The target was a rhodanese-related sulfurtransferase from Pseudomonadota, and the binder was an antibody Fv.

The target sequence, possibly one domain of the protein: MSLKTLQEIVAETKQSLHCLTPQAASEALEGNSDALVIDVREPGEVADKRPRGTINIPRGVLEMKITDYTMDPDQPIYLHCATGGRAALAAASLEHMGFNSVSIIDCSCDDLITQIGAA

The starting heavy and light chains, each numbered sequentially from its own first residue: VH: QVQLVQSGAEVKKPGSSVKVSCKTSGGSFTKYDINWVRQAPGQGPEWMGRVNPKKDKTNYAQKFQGRITITADKSTSTAYMELSSLTSEDTAIYYCARGGLNPIFPPEVYWGQGTLVTVSS VL: QSVLTQPPSASGTPGQRVTISCSGSSSILGINFVNWYQHLPGTAPKLLMSSNDDRASGVPARFSGSKSGTSASLAISGLRSEDEADYYCASANYKLKGWVFGGGTKLTVL

Structure prediction before any mutation:
Amino acid sequence: MSLKTLQEIVAETKQSLHCLTPQAASEALEGNSDALVIDVREPGEVADKRPRGTINIPRGVLEMKITDYTMDPDQPIYLHCATGGRAALAAASLEHMGFNSVSIIDCSCDDLITQIGAA
Amino acid sequence: QVQLVQSGAEVKKPGSSVKVSCKTSGGSFTKYDINWVRQAPGQGPEWMGRVNPKKDKTNYAQKFQGRITITADKSTSTAYMELSSLTSEDTAIYYCARGGLNPIFPPEVYWGQGTLVTVSS
Amino acid sequence: QSVLTQPPSASGTPGQRVTISCSGSSSILGINFVNWYQHLPGTAPKLLMSSNDDRASGVPARFSGSKSGTSASLAISGLRSEDEADYYCASANYKLKGWVFGGGTKLTVL
């Protein structure tokens, strides 16, 4: 049997996810004060540039650390990364844990920064 | 321009209740949370609770649970905070404020002018 | 007892740099943003810094913030007499869905 490509796995995973453009995410986030906006990039990437209002939890430790923020299955969670791939895999994992309100912001980090500003 | 205008100062007896209003103008009322914060003489600010007018969802600080009620009236763009079983320790300036848990969505925090509530026997 | 701990006072002379510290638990400051407010008696708190180090609109560049682990700092360089005020750190508790505040630091400009 052959390996699936990263692109194939990400595409399959997104089929069951709530995917937003940066514009749609900005509209949904405005006034949604409870929302956690999570940047799943590595700390070195975040040090270079960071969208405003995001909490960095690297993809590799997300499941271990998310319960430090919330145990509420209905907590609104928005995930982003550099291009959307890590965010999609992270979203699937959080949904498997039982989170019911998970979205990805499916764009480049630069597009997100253009929409909501840099820190 | 967003403005939050609160009801006037009140003098209350111990054991009674107070209901402070906070009318918003110059922006969307239902989209944003309204928080209530008080500051007693010589003390720092103390968060009491909040309401999301669209979802009609509230969260209260544990200290006030059981004697605080926060409501929103969408038709008048007005939030209310009612505090019951008052004691002299409830003497404070009560503020309403529009702002969220995440300090970026949006980053602005708009405050009402404050309402002095004095509880004396 | 405040959720966030600040020294009750700080002082400096004009032109100097002062820092005001804020500490809290790993469950609050270890994982959440810190905001800073300037507070003059009889007025609402004025937001100085959001998201640890993001200066609010209209706040002079001589105000700066930082956060490391469970500690945060507000620094005021080029201290001026009008900086004499109370300063509060604040954060969010996502589990309780609410704001938390420090007890405050009274800054005296000598």

Every structure, contact and ranking described here was inferred by computation, and no binding was ever measured.

The first mutant carried two heavy-chain mutations, Y32→K in CDR-H1 and K55→L in CDR-H2. It ranked about level with the template, which was left unchanged. Y32 had hydrogen-bonded to target E30 and lain against E30 and G31, whereas K32 held no lasting contact. L55 only grazed target G31 and N32, where K55 had held nothing firm. Heavy-chain K31 formed a salt bridge with E30 in the new model, which may have offset the loss of the tyrosine.

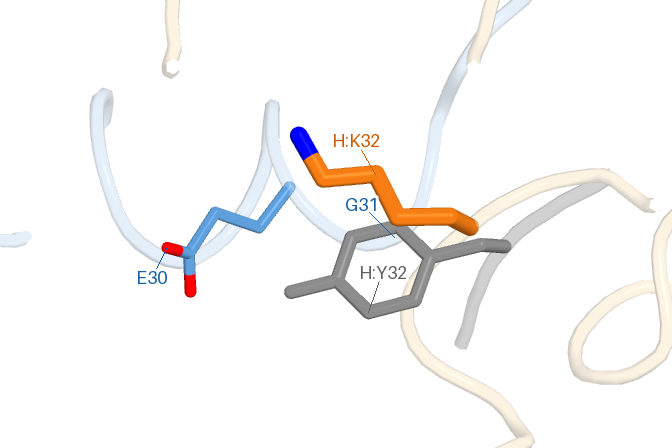
Close-up of heavy-chain Y32→K, with the old side chain in gray, the new one in orange and target residues E30 and G31 in blue. In every panel, a dashed line is a polar contact in that particular model; the text follows the consensus of the predictions, so the two can differ.

The next mutant combined heavy-chain L101→Y in CDR-H3 with light-chain I31→D in CDR-L1 and D54→E in CDR-L2. It ranked lower, and the template stood. Y101 gave up the backbone pairing of L101 with target S33 but gained contacts with S33 and D34. E54 lost the salt bridge that D54 had made with target R52. I31 had rested on target D68 and Y69; D31 turned to K65 and I55, keeping only a hydrogen bond to Y69. Losing that apolar contact may have contributed, though the three mutations cannot be separated.

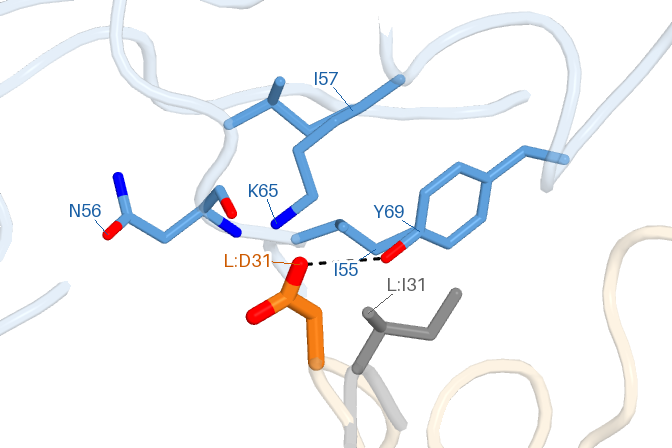
Close-up of light-chain I31→D, the old binder laid onto the new pose, with target residues I55, N56, I57, K65 and Y69.

Heavy-chain K31→Y in CDR-H1 and L101→S in CDR-H3 were then tested together. This mutant ranked far lower than the template and was dropped. Y31 still lay against target E30, as K31 had. S101, however, merely brushed target S33, and the backbone hydrogen bonding of L101 to that residue was gone. The loss of this pairing is a plausible reason for the fall, but K31→Y was not tested alone.

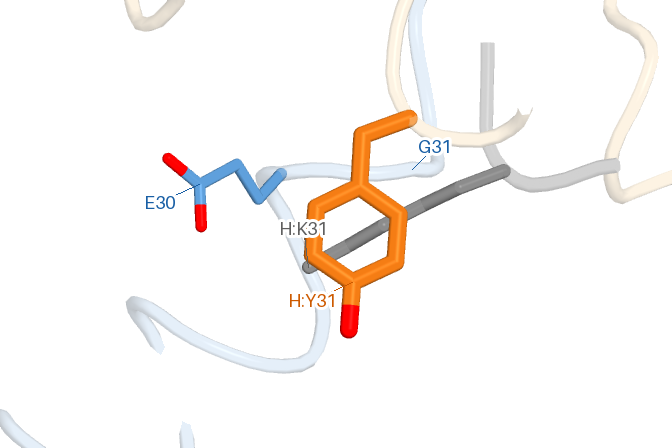
Close-up of heavy-chain K31→Y, with target residues E30 and G31.

Three heavy-chain mutations followed: R50→L and N52→H in CDR-H2, and N102→G in CDR-H3. The mutant ranked lower, so none was kept. R50 had hydrogen-bonded to target S33 and formed a salt bridge with D34; L50 did neither. H52 touched G31 as lightly as N52 had, while G102 lost the backbone pairing of N102 with S33. An uncharged leucine cannot answer the acid of D34, which probably explains part of the result.

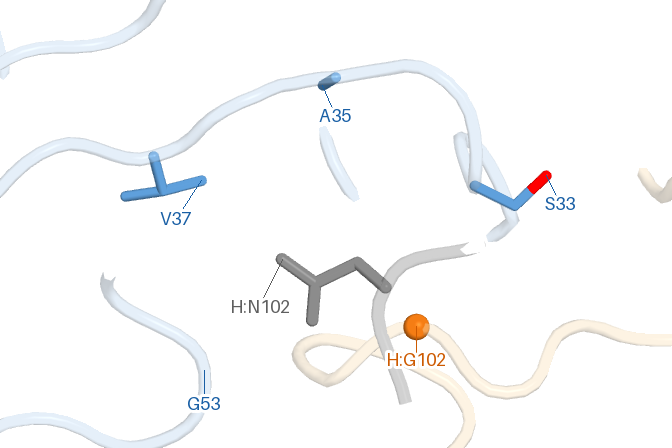
Close-up of heavy-chain N102→G, with target residues S33, A35, V37 and G53.

A further mutant paired heavy-chain K31→L in CDR-H1 with I104→Q in CDR-H3. Against the template it ranked far lower, and it was set aside. L31 kept the contact with target E30 and even added backbone hydrogen bonding to G31. Q104 stayed on target G53 but lost the contact that I104 had made with R52. The polar glutamine was probably a poorer fit for this largely apolar contact, although the change at position 31 may have shared in the loss.

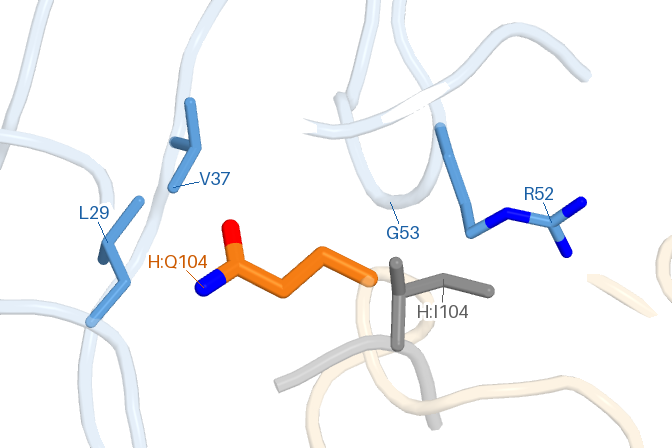
Close-up of heavy-chain I104→Q, with target residues L29, V37, R52 and G53.

Position 50 was revisited with heavy-chain R50→H, joined by light-chain I31→Y. The pair ranked lower, and the template again stayed as it was. H50 held neither target S33 nor D34, and the salt bridge from heavy-chain K57 to D34 disappeared as well. Y31 moved away from target D68 and Y69 to lie against N56, I57 and K65. The weakened positive charge around D34 offers one likely reason, with the displaced light-chain contact as another possible contributor.

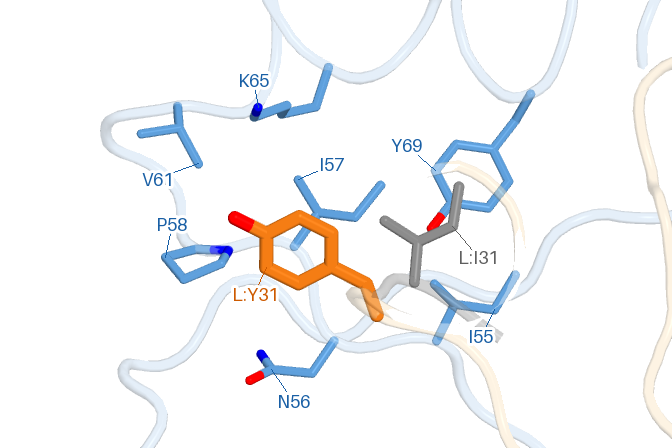
Close-up of light-chain I31→Y, the old binder laid onto the new pose, with target residues I55, N56, I57, P58, V61, K65 and Y69.

The following mutant took heavy-chain K55→W in CDR-H2 together with G100→N and N102→D in CDR-H3. It ranked far lower and was not carried forward. In the template, N102 paired with target S33 through its backbone, G100 lightly touched S33, and K55 had no firm partner. The mutant's placement on the target was too uncertain for its new contacts to be read, so they cannot explain the result or show which mutation did the harm.

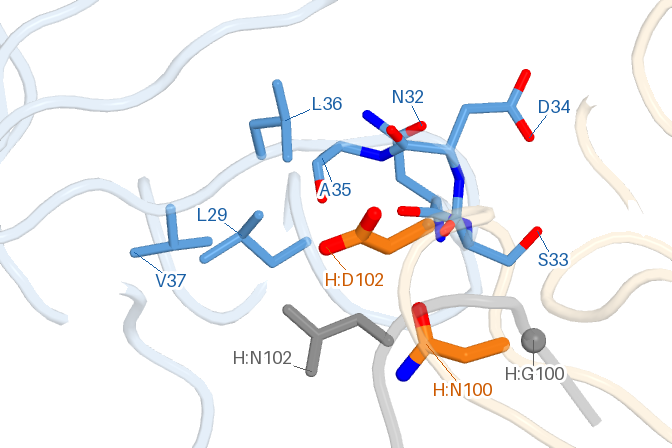
Close-up of heavy-chain N102→D and G100→N, the mutant laid onto the earlier design's pose, with target residues L29, N32, S33, D34, A35, L36 and V37.

Heavy-chain P107→F in CDR-H3 and light-chain F33→N in CDR-L1 came next. This mutant ranked higher, and both mutations entered the template. F107 lay against target E30, where P107 had only skimmed R52. N33 kept just slight contact with G53, T54 and I55, which F33 had covered well. Heavy-chain K31 gained a salt bridge with E30, and P106 settled against R52. These gains on the heavy-chain side may have outweighed the thinner light-chain contact, but the separate effects are unknown.

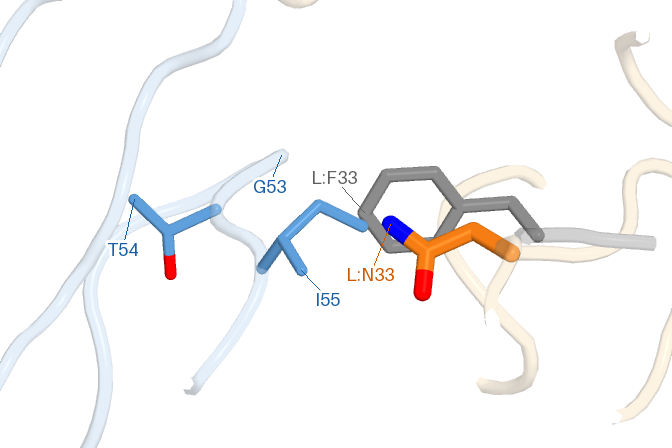
Close-up of light-chain F33→N, with target residues G53, T54 and I55.

On this new template, heavy-chain N52→K, N102→L and E108→L were introduced together. The mutant ranked far lower, leaving the template intact. K52 did gain a hydrogen bond to target S33 and a salt bridge with D34. Yet L102 lost the side-chain hydrogen bond of N102 to the backbone of G53, and L108 lost that of E108 to the backbone of G31. The binder also shifted on the target, and L101 no longer paired with S33. Apolar leucines could not replace the lost polar contacts, a likely part of the cause.

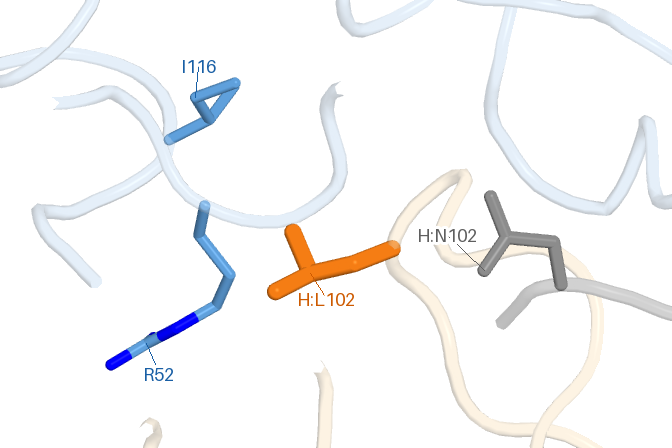
Close-up of heavy-chain N102→L, the old binder laid onto the new pose, with target residues R52 and I116.

Heavy-chain G99→F and G100→R, both in CDR-H3, were then joined by light-chain N33→F, which restored the starting residue. The mutant ranked higher, and all three mutations were carried forward. F99, like G99, had no firm contact. R100 hydrogen-bonded to the backbone of target L29 and E30 and lay against S33, which G100 had hardly met. F33 again covered G53, T54 and I55. Heavy-chain Y32 lost its contacts with E30 and G31. The long, polar arginine and the returned aromatic ring probably both helped, though they were not tested apart.

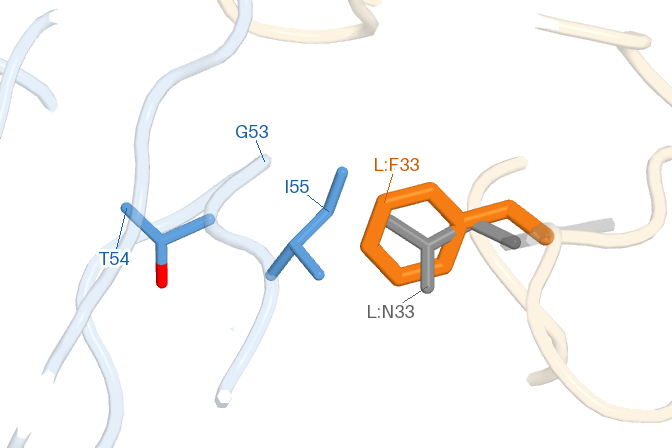
Close-up of light-chain N33→F, with target residues G53, T54 and I55.

Two mutations were next placed on that template: heavy-chain F107→M in CDR-H3 and light-chain D53→E in CDR-L2. The ranking hardly moved, and neither was adopted. M107 lost only the faint touch of F107 on target R52. E53 kept the negative charge of D53 but not its salt bridge with target R50. Heavy-chain R50 came to lie against D34, which may have made up for some of that loss.

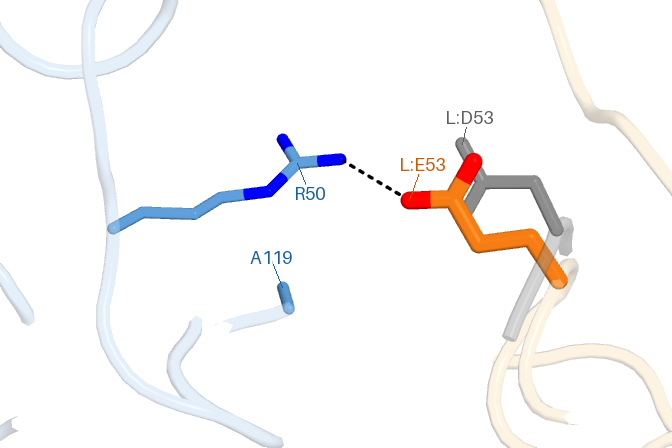
Close-up of light-chain D53→E, with target residues R50 and A119.

Heavy-chain F29→I in CDR-H1 and F107→D in CDR-H3 were combined in the next mutant. It ranked higher, and both became part of the template. Neither F29 nor I29 held the target, and D107 lost even the slight contact of F107 with R52. Heavy-chain K31 also lost its salt bridge with E30. The listed contacts therefore do not account for the gain.

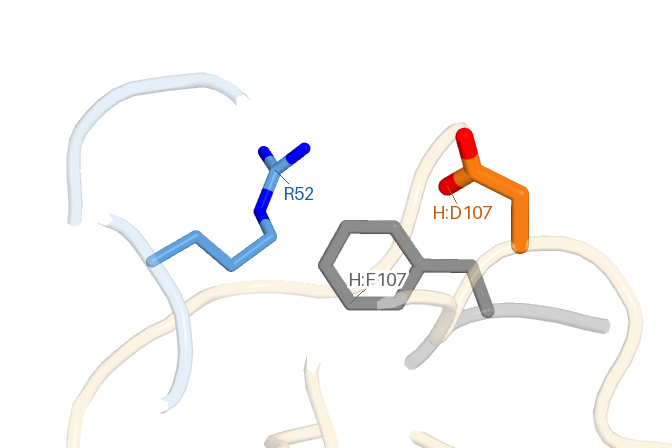
Close-up of heavy-chain F107→D, with target residue R52.

Another mutant brought together heavy-chain N52→Y in CDR-H2, heavy-chain P106→E in CDR-H3 and light-chain D53→E in CDR-L2. It ranked lower than the template, which was retained. Y52 kept hydrogen bonding to target S33 and added G31. E106, in contrast, lost the contact of P106 with R52, and E53 barely reached R50. Salt bridges from heavy-chain K55 to D34 and from light-chain D54 to R52 were also missing. This loss of charge pairing may have outweighed the gains of the tyrosine.

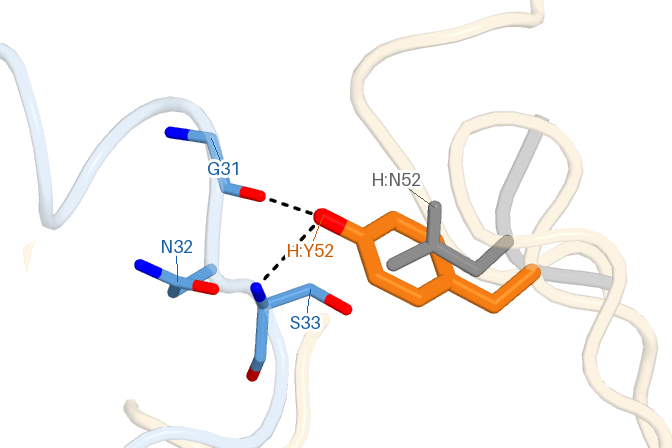
Close-up of heavy-chain N52→Y, with target residues G31, N32 and S33.

Heavy-chain N102→V in CDR-H3 was then tried with light-chain S51→Y in CDR-L2. The result ranked far lower, and the template did not change. The side chain of N102 had hydrogen-bonded to the backbone of target N32, S33 and A35, while its own backbone paired with S33. V102 kept none of this and lay against G53 instead, as did Y51. Valine has no polar side-chain group to replace the amide, which probably explains much of the drop, though S51→Y may have added to it.

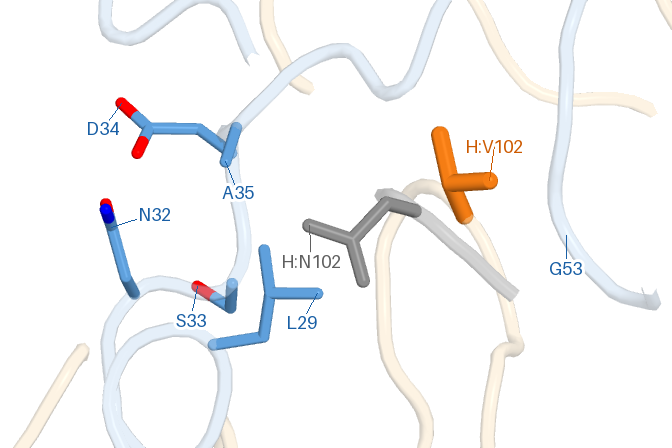
Close-up of heavy-chain N102→V, with target residues L29, N32, S33, D34, A35 and G53.

Finally, heavy-chain N52→G in CDR-H2 was combined with light-chain D54→G in CDR-L2 and Y94→S in CDR-L3. The mutant ranked lower, and its mutations were discarded. G52 lost the hydrogen bond of N52 to target S33, and G54 lost the salt bridge of D54 with R52. Y94 had covered L36, I55 and Y69; S94 kept only a hydrogen bond to the backbone of Y69. All three replacements were smaller, and the lost side-chain contacts are a reasonable explanation for the combined effect.

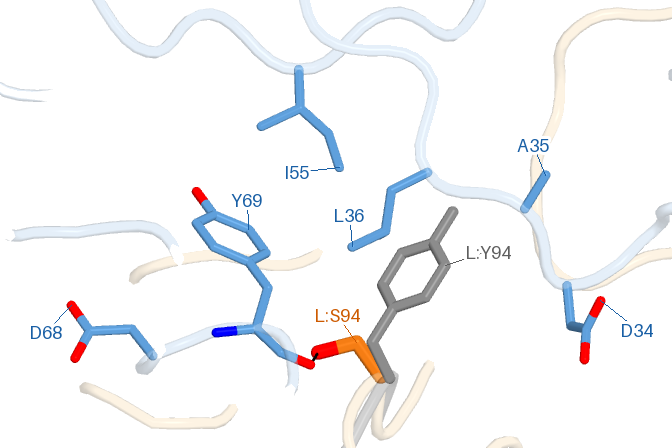
Close-up of light-chain Y94→S, with target residues D34, A35, L36, I55, D68 and Y69.

The best design was thus the template formed when F29→I and F107→D were accepted. It differed from the start by heavy-chain F29→I, G99→F, G100→R and P107→D, with the light chain back to its original sequence, and it ranked far higher than the start.

The final heavy and light chains: VH: QVQLVQSGAEVKKPGSSVKVSCKTSGGSITKYDINWVRQAPGQGPEWMGRVNPKKDKTNYAQKFQGRITITADKSTSTAYMELSSLTSEDTAIYYCARFRLNPIFPDEVYWGQGTLVTVSS VL: QSVLTQPPSASGTPGQRVTISCSGSSSILGINFVNWYQHLPGTAPKLLMSSNDDRASGVPARFSGSKSGTSASLAISGLRSEDEADYYCASANYKLKGWVFGGGTKLTVL

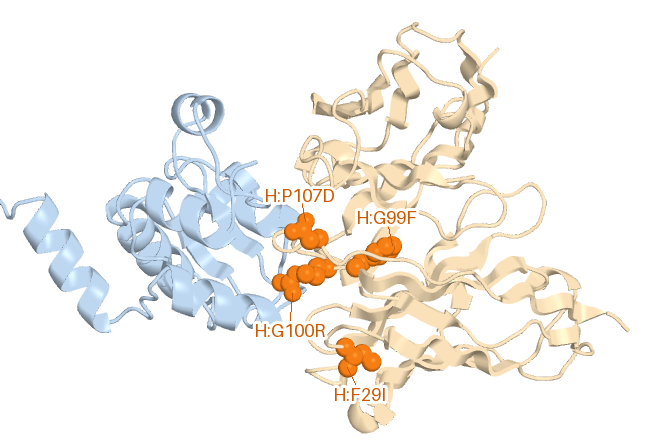
The whole final complex, with the target in pale blue, the binder in pale orange and the side chains that differ from the start as orange spheres.

Taken together, the predictions favored a binder that matched the target's charges and filled its apolar patches. Around target S33 and D34, they favored heavy-chain N102, whose amide and backbone both hydrogen-bonded there, and a positive residue at heavy-chain 50. Every replacement at these two positions ranked lower, although always in company with other mutations. Heavy-chain L101 and N52 also looked worth keeping, with the same reservation. At heavy-chain 100, a long, polar arginine that could reach the backbone of L29 and E30 appeared better than glycine. Acids at light-chain 53 and 54 suited target R50 and R52, but D53→E alongside F107→M cost little. Apolar or aromatic side chains were favored at heavy-chain 104, against R52 and G53, and at light-chain 31 and 94, against the surface around Y69. An aromatic at light-chain 33 covered G53, T54 and I55 well, yet the one mutant that lost it still ranked higher, so its value remained uncertain. Heavy-chain 32 and 107 tolerated change. The predictions advised against removing positive charge near D34, trading the amide at 102 for an apolar or acidic side chain, or shrinking several contact residues at once.